Student: The target is the nickel uptake substrate-specific transmembrane region from Planctomycetaceae.

Target sequence: MKSKLLVPFLSVVLILSSGCGSQSGDMPEIAIVKGWVKLDGEPVKSASVIFQPEKGRPSVGHTDYDGNFELKYIADKKGAVLGNHKVSISTYKVEEIVESDERHEVPERIPEEYNTRTNLTASVEPGINEINFELNSSRK

Starting nanobody, numbered sequentially along the chain: EVQLQASGGGLVQAGGSLRLSCAASRSFLGFFIMGWYRQAPGKQRELVASISIFGDPIYPDSVKGRFAISRDNAENTVYLQMNSLKPEDTAVYYCNTEDSYGNQFWGQGTQVTVSS

Structure prediction before any mutation:
């Protein structure tokens, strides 16, 4: 194994220790993931959708006005690693671009069983994945 | 702007323990990777431990079984418990977060010195 192949900081070392050796690249296999999010049948806009694999770096997407998202793994690479993921969907965020208030918190509207205590999972396979989330509000 | 404040470093004898903490100036809900890195003199900065928003930790083999990372989202704080410390663990330790847009934030380092 030659280290000059990598300008790698840490990534190659981590891959070697856990990677099984069959895929000798600097980056895990990534597949495109797109989908939508609805809550009680209505599109959820401006939500963060996080796919956390069993091992490795998560992927994140943001829903648009129609509730559609596409995941990014890193800034210039779309998709998510192959395999099983835990999924978190959240509308909470802090907006920093306000001249006077500096902080503007957007409240969470998604039940916690879909984010902080998520029961959502997804499997990412080679190719293009369309993975949709039909969420329901908490029961009384 | 996220500010990270690391503390808990110091001088300890080999075999001892230290607990580092890193407090963030705001909620961790927007961050999905948090961790600790270290840099010894003459070496590159290396990952020591990371933890997801779900609490799933990742360790390199060099610290596995000796170090434990945890997070407290209510306190916006991540911890690194370091046990069975060795002289080769001597380094400046940095905490780090990465948000959902790929932006990274770094704390100022805290020195850990392990004497033999």
């Amino acid at each position: 194994m030659k280290s000059k192949l990598l300008v790698p900081f840490l990534s190659v070392v981590l891959i070697l220790s856990s990677g099984c050796g069959s895929q000798s690249g600097d980056m895990p296999e990534i597949a495109i993931v797109k989908g939508w999010v609805k809550l009680d049948g209505e599109p959820v806009k401006s939500a963060s959708v996080i796919f956390q694999p069993e091992k490795g770096r998560p992927s994140v997407g943001h829903t648009d006005y129609d509730g559609n998202f596409e995941l990014k793994y890193i800034a210039d690479k779309k998709g998510a690693v192959l395999g099983n993921h835990k999924v978190s969907i959240s509308t909470y965020k802090v907006e920093e671009i306000v001249e006077s208030d500096e902080r503007h918190e957007v409240p969470e509207r998604i039940p916690e069983e879909y984010n902080t205590r998520t029961n959502l999972t997804a499997s990412v396979e080679p190719g293009i994945n369309e993975i949709n989330f039909e969420l329901n509000s908490s029961r009384k | 702007e996220v500010q990270l404040q690391a503390s808990g470093g110091g001088l300890v004898q080999a075999g001892g323990s230290l607990r580092l903490s890193c407090a963030a100036s705001r909620s961790f809900l927007g961050f999905f990777i948090m961790g600790w890195y270290r840099q010894a003199p003459g070496k590159q900065r290396e990952l020591v431990a990371s933890i997801s928003i779900f609490g799933d930790p990742i360790y390199p083999d060099s610290v596995k079984g000796r170090f434990a990372i945890s997070r407290d989202n209510a306190e916006n704080t991540v911890y690194l418990q370091m046990n069975s410390l060795k002289p080769e663990d001597t380094a400046v330790y940095y905490c780090n977060t990465e948000d959902s847009y790929g932006n990274q934030f770094w704390g100022q380092g805290t020195q850990v010195t392990v004497s033999s």

Tutor: Every structure and binding outcome here is computed, not measured.

Student: What happens with S52L in the binder's CDR2 and G102P in CDR3?

Tutor: The variant ranks about level with the start, which remains the incumbent. L52 keeps serine's contact with target Q52 and adds P58, while P102 reaches target K72, where glycine had no steady partner. But the pose moves and other contacts are traded, including binder F32's with target P58, so the changes may cancel.

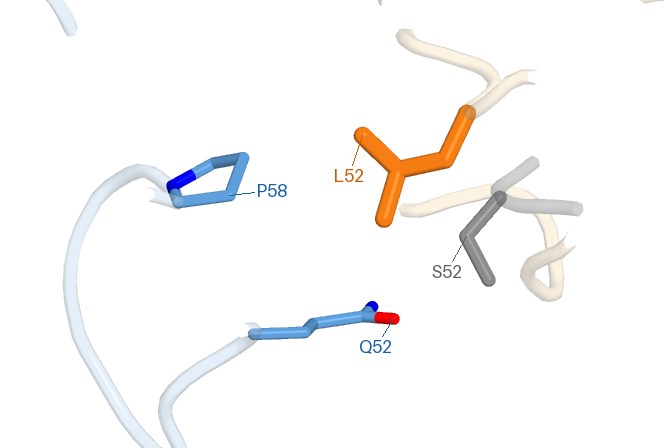
S52L is shown with target Q52 and P58, with the old side chain gray, the new one orange and target residues blue. Here and below, any dashes link polar atoms that lie close in one sampled model; only those that persist from model to model count as bonds in the text.

Student: And Y101N, in CDR3?

Tutor: There is no clear predicted change, so the incumbent stays. Tyrosine rests against target H62, but this variant has no reliable pose, leaving it uncertain what asparagine does instead.

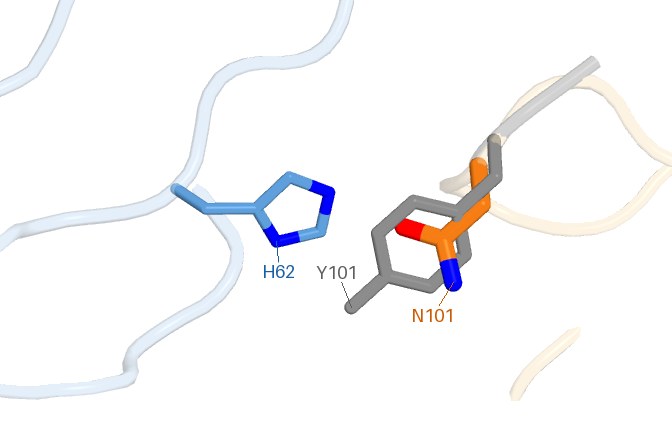
Y101N is shown with target H62, the variant laid onto the earlier design's pose.

Student: What about D56R in CDR2 with S100R in CDR3?

Tutor: The pair is predicted to bind worse and is dropped. Binder D56 formed a salt bridge with target K86, and S100 only grazed target S48, V60 and H62. Arginine at 56 could turn attraction into repulsion, but the new pose is uncertain and either edit could be responsible.

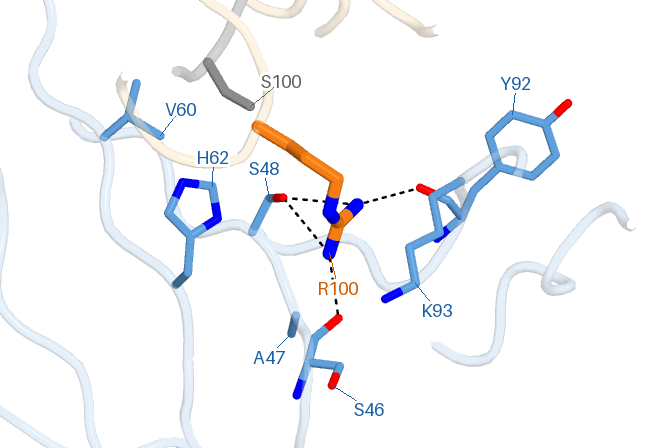
S100R is shown with target residues including S48, V60 and H62.

Student: How does I33V in CDR1 fare with S100F?

Tutor: It ranks lower, and neither edit is kept. Binder I33 lay against target R57 and P58. Valine may be too short for that, or phenylalanine too bulky at 100, but without a dependable pose both are guesses.

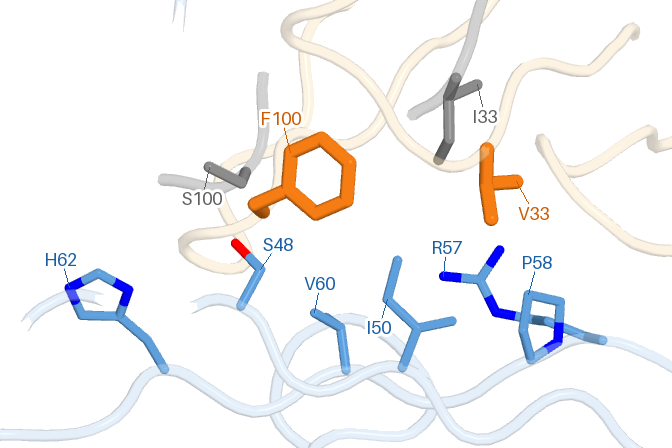
S100F and I33V are shown with target S48, I50, R57, P58, V60 and H62.

Student: Suppose we combine L29D in CDR1 with F54L in CDR2?

Tutor: The modelled interaction gets stronger, making this the incumbent. D29 keeps leucine's contact with target Y92 and adds V94. L54 still meets target Q52, K86 and S88, exchanging T118 for V87. In the adjusted pose, binder S52 hydrogen-bonds to target Q52. A smaller hydrophobic side chain at 54 may let the loop settle closer, though the two edits cannot be separated.

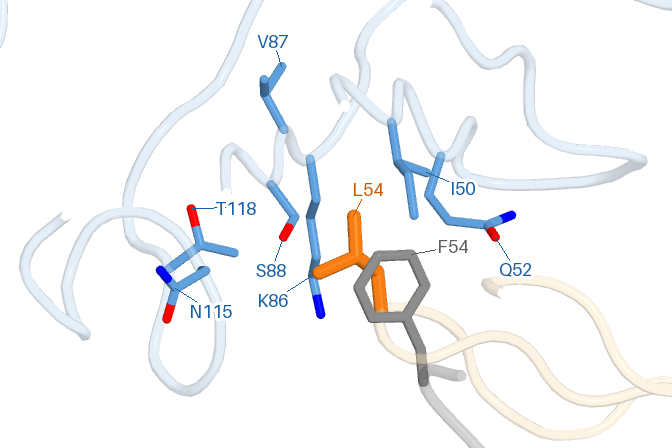
F54L is shown with target residues including Q52, K86, V87 and S88.

Student: What does N103Q in CDR3 do?

Tutor: The ranking hardly moves, so N103 stays. The pose shifts, but neither amide has a lasting contact with the target.

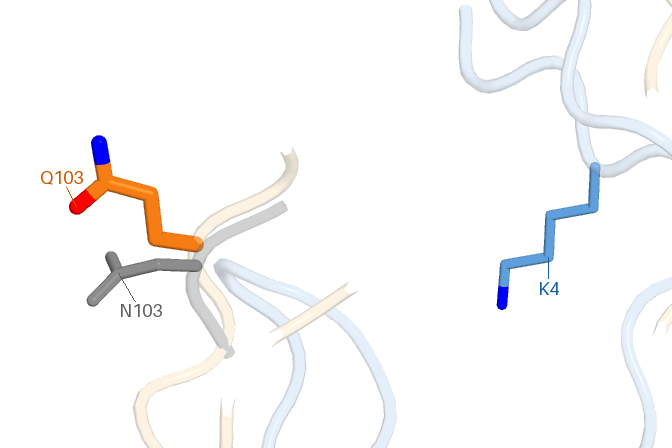
N103Q is shown with target K4.

Student: And F105M, further along that loop?

Tutor: It is computed to be roughly neutral and is not kept. Neither side chain engages the target steadily. Binder S100 loses a hydrogen bond to target S48 as the pose moves, at no evident cost.

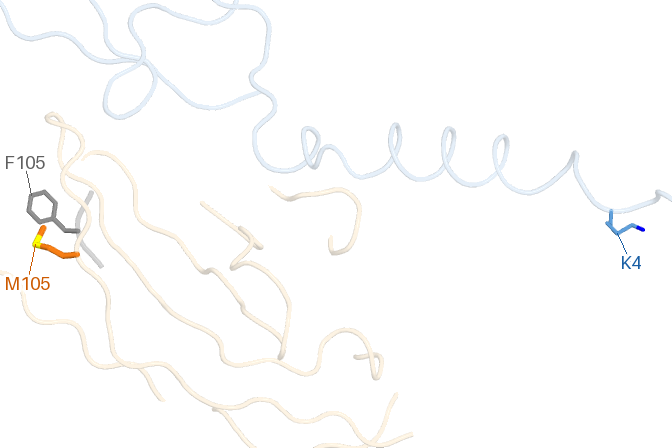
F105M is shown with target K4.

Student: What about L54Y together with Y101W?

Tutor: That gives a large predicted loss, and the incumbent stands. Binder L54 sat among target Q52, K86, V87 and S88, and Y101 against H62. Both replacements are larger, so crowding is plausible, but no trustworthy pose shows whether it occurs.

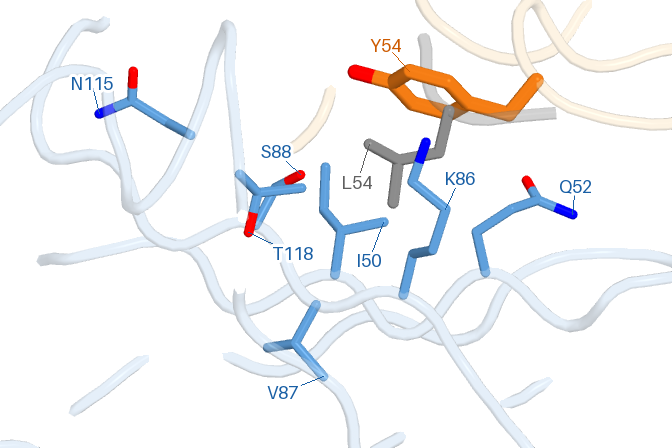
L54Y is shown with target residues including Q52, K86, V87 and S88.

Student: How about G102L alone?

Tutor: It is predicted to bind far better and becomes the incumbent. Where glycine had no stable contact, leucine packs against target V60, K72 and I74. The pose adjusts, bringing binder F32 onto target S59 and binder S52 onto P58, while the S100 bond to target S48 goes. Leucine probably buries a hydrophobic patch formed by valine, isoleucine and lysine's carbon chain. The earlier proline reached only K72.

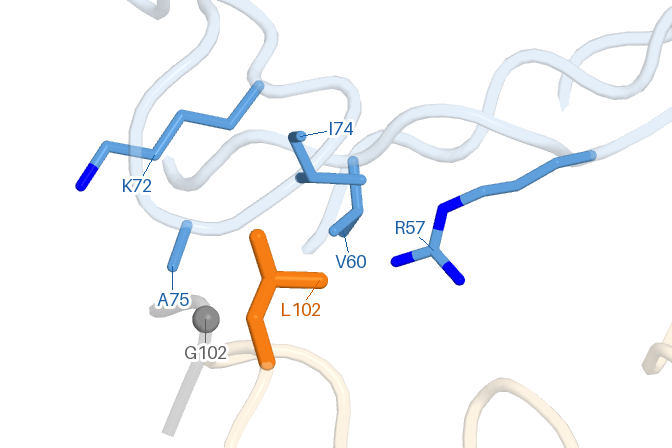
G102L is shown with target R57, V60, K72, I74 and A75.

Student: What comes of I33S with L54I?

Tutor: The modelled interaction gets much weaker, so both are discarded. S33 gives up isoleucine's contacts with target R57 and P58, whereas I54 keeps leucine's partners and adds V87. Binder F32, S52 and I58 also lose contacts along target G56 to S59. That points toward position 33, although isoleucine's different branching at 54 could contribute.

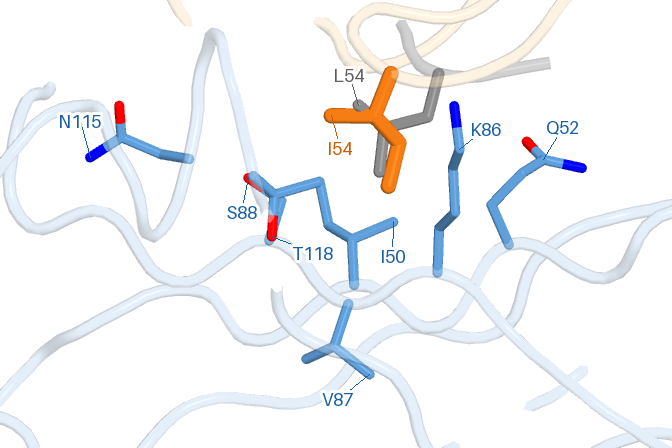
L54I is shown with target residues including Q52, K86, V87 and S88.

Student: And L54F with N103G?

Tutor: This variant ranks far lower and is set aside. F54 adds target T118 to leucine's contacts, and position 103 stays out of steady reach. The shifted pose gains contacts elsewhere, but binder L102 leaves target V60, F32 leaves S59, and S100 loses its hydrogen bond to H62. The ring may displace the binder, or glycine may loosen CDR3.

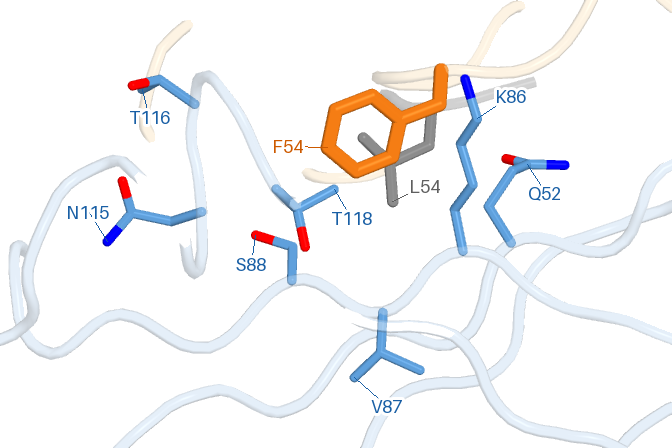
L54F is shown with target residues including Q52, K86, S88 and T118.

Student: What about D56N with S100L?

Tutor: Together they bring a predicted gain and form the new incumbent. Binder D56 no longer had a steady partner, while N56 rests against target Q52. L100 hydrogen-bonds to target H62 through its backbone, so that link needs no serine hydroxyl. Removing an unpaired charge may help, as may a nonpolar side chain at 100, but neither edit is tested alone.

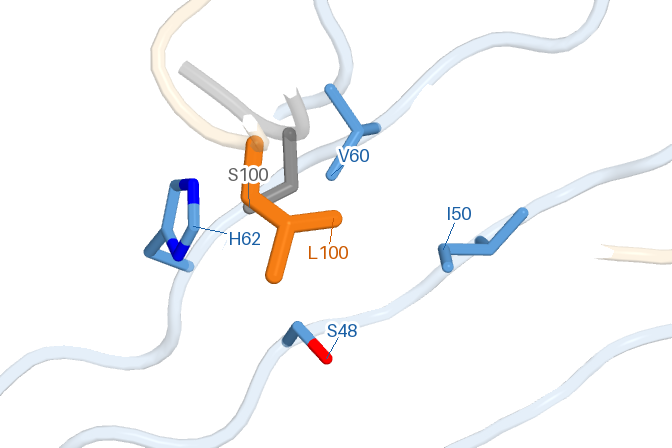
S100L is shown with target S48, I50, V60 and H62.

Student: What if L54F is paired with L100K?

Tutor: That is computed to be unfavorable, so both leucines stay. F54 adds target I50, K86 and T118 to Q52 and S88, and K100 keeps the backbone bond to H62 while touching I50. The extra contacts do not explain the loss. A charge beside hydrophobic I50 may be costly, or the ring may fit poorly.

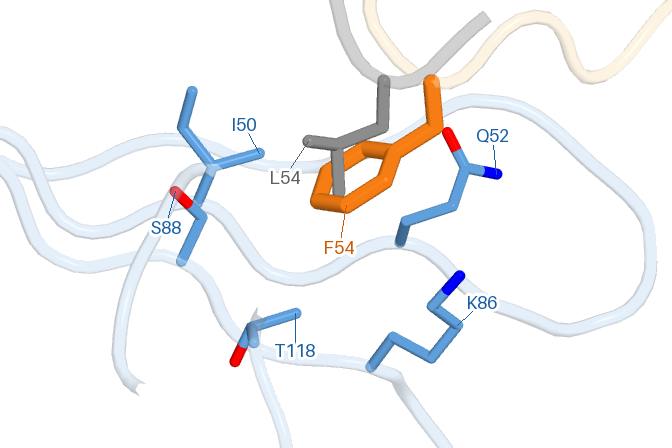
L54F is shown with target I50, Q52, K86, S88 and T118.

Student: And D29L with Q104E in CDR3?

Tutor: The predicted binding is much the same, and the incumbent holds. Binder D29 only brushed target Y92, and L29 has no steady partner, nor does either residue at 104. Both positions seem peripheral in this design.

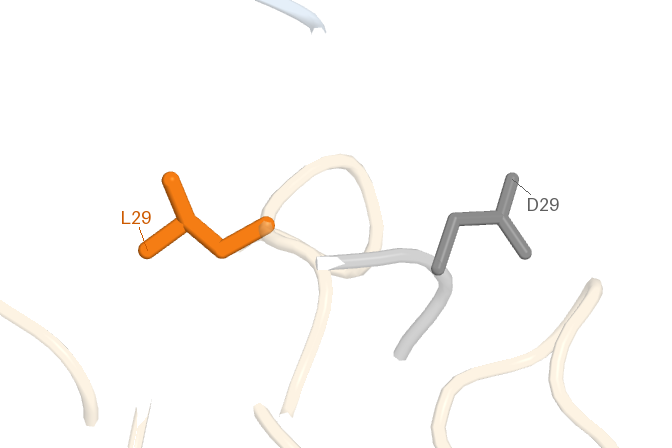
D29L is shown with the old binder laid onto the new pose and no target residue close enough to draw.

Student: How do F32W and I33P fare in CDR1?

Tutor: They are predicted to bind far worse and are not kept. Binder F32 covered target I50, P58, S59 and V60, beside I33 on R57 and P58. Tryptophan could overfill that site and proline could distort the loop, but the variant cannot be placed reliably.

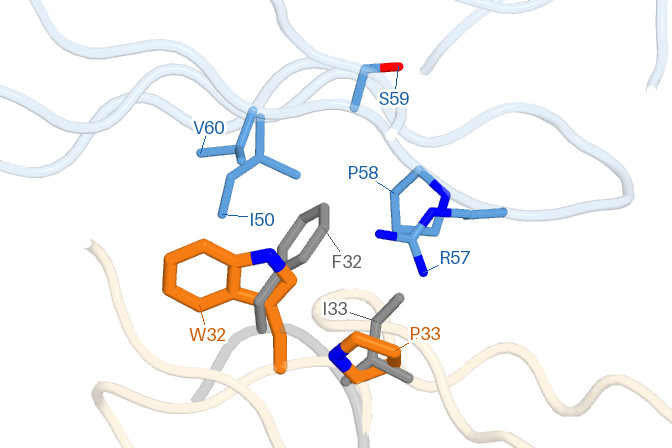
F32W and I33P are shown with target I50, R57, P58, S59 and V60, the variant laid onto the earlier design's pose.

Student: What about L54D by itself?

Tutor: The predicted loss is large, so leucine remains. Aspartate keeps target Q52 but loses S88. As the pose shifts, binder I33 leaves target P58 and binder I53 leaves I50. Despite target K86 nearby, no salt bridge appears, suggesting that this site values nonpolar packing over a negative charge.

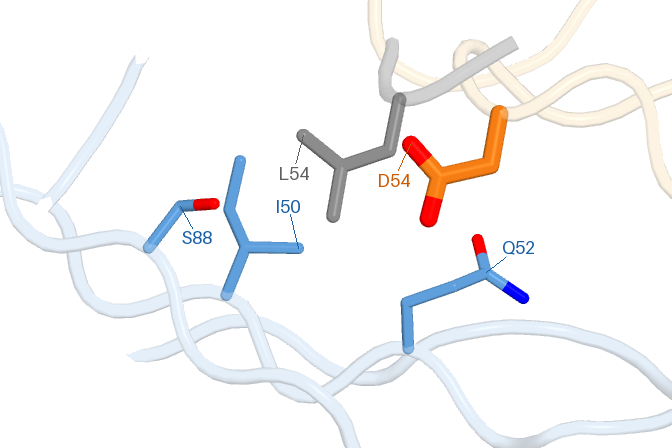
L54D is shown with target I50, Q52 and S88.

Student: And R26E in CDR1 with Y101N?

Tutor: The variant ranks about even, leaving the incumbent in place. Binder R26 lay against the like-charged target R103, and E26 forms a salt bridge with it. N101 replaces ring packing on target H62 with a hydrogen bond. The new pairings may barely repay the cost of shedding water, or the edits may offset each other.

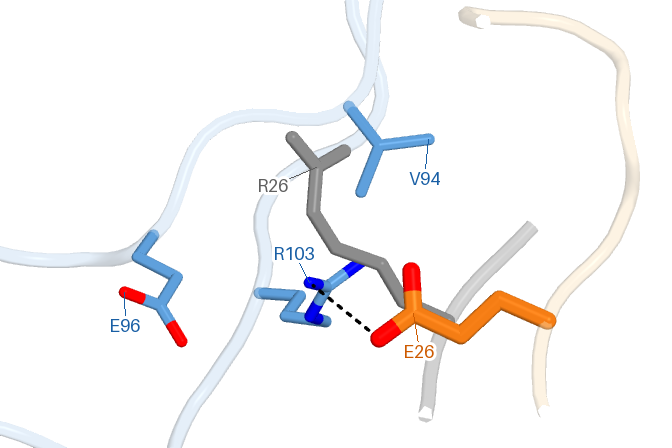
R26E is shown with target V94, E96 and R103.

Student: Which design is best overall?

Tutor: The one carrying L29D, F54L, D56N, S100L and G102L. It ranks far higher than the start, and its interface is predicted with confidence.

Final sequence: EVQLQASGGGLVQAGGSLRLSCAASRSFDGFFIMGWYRQAPGKQRELVASISILGNPIYPDSVKGRFAISRDNAENTVYLQMNSLKPEDTAVYYCNTEDLYLNQFWGQGTQVTVSS

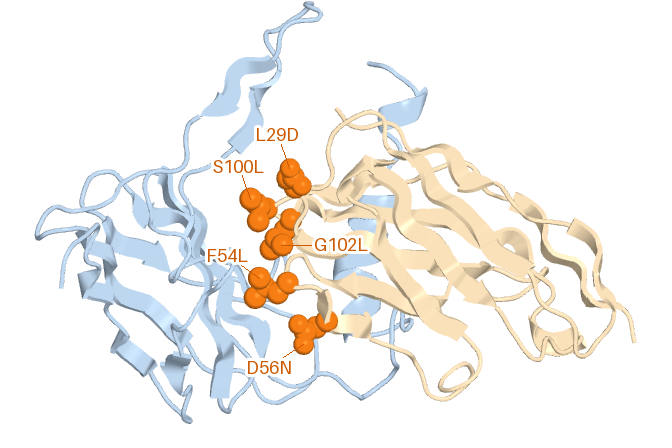
The whole final complex is shown with the target pale blue, the binder pale orange and the side chains that differ from the start as orange spheres.

Student: So what does this target want from a binder?

Tutor: The predictions favor hydrophobic packing around target I50 and the stretch from R57 to V60. The clearest case is leucine at binder 102, against target V60, K72 and I74. Binder F32, I33, I53 and I58 cover the neighboring surface, and every variant altering 32 or 33 ranks lower, though always with a second edit.

They also favor leucine at binder 54, against target Q52 and S88, and neutral N56 together with L100. Polar links complete the interface: binder S52 to target Q52, binder E98 to target R57, and the backbone of binder 100 to target H62. Binder 101 tolerates tyrosine or asparagine, and 26, 29, 104 and 105 show little preference among the residues tried.

The clearest thing to avoid is aspartate at binder 54. On evidence from paired edits only, the predictions also disfavor aromatic rings at 54 and positive or aromatic side chains at 100.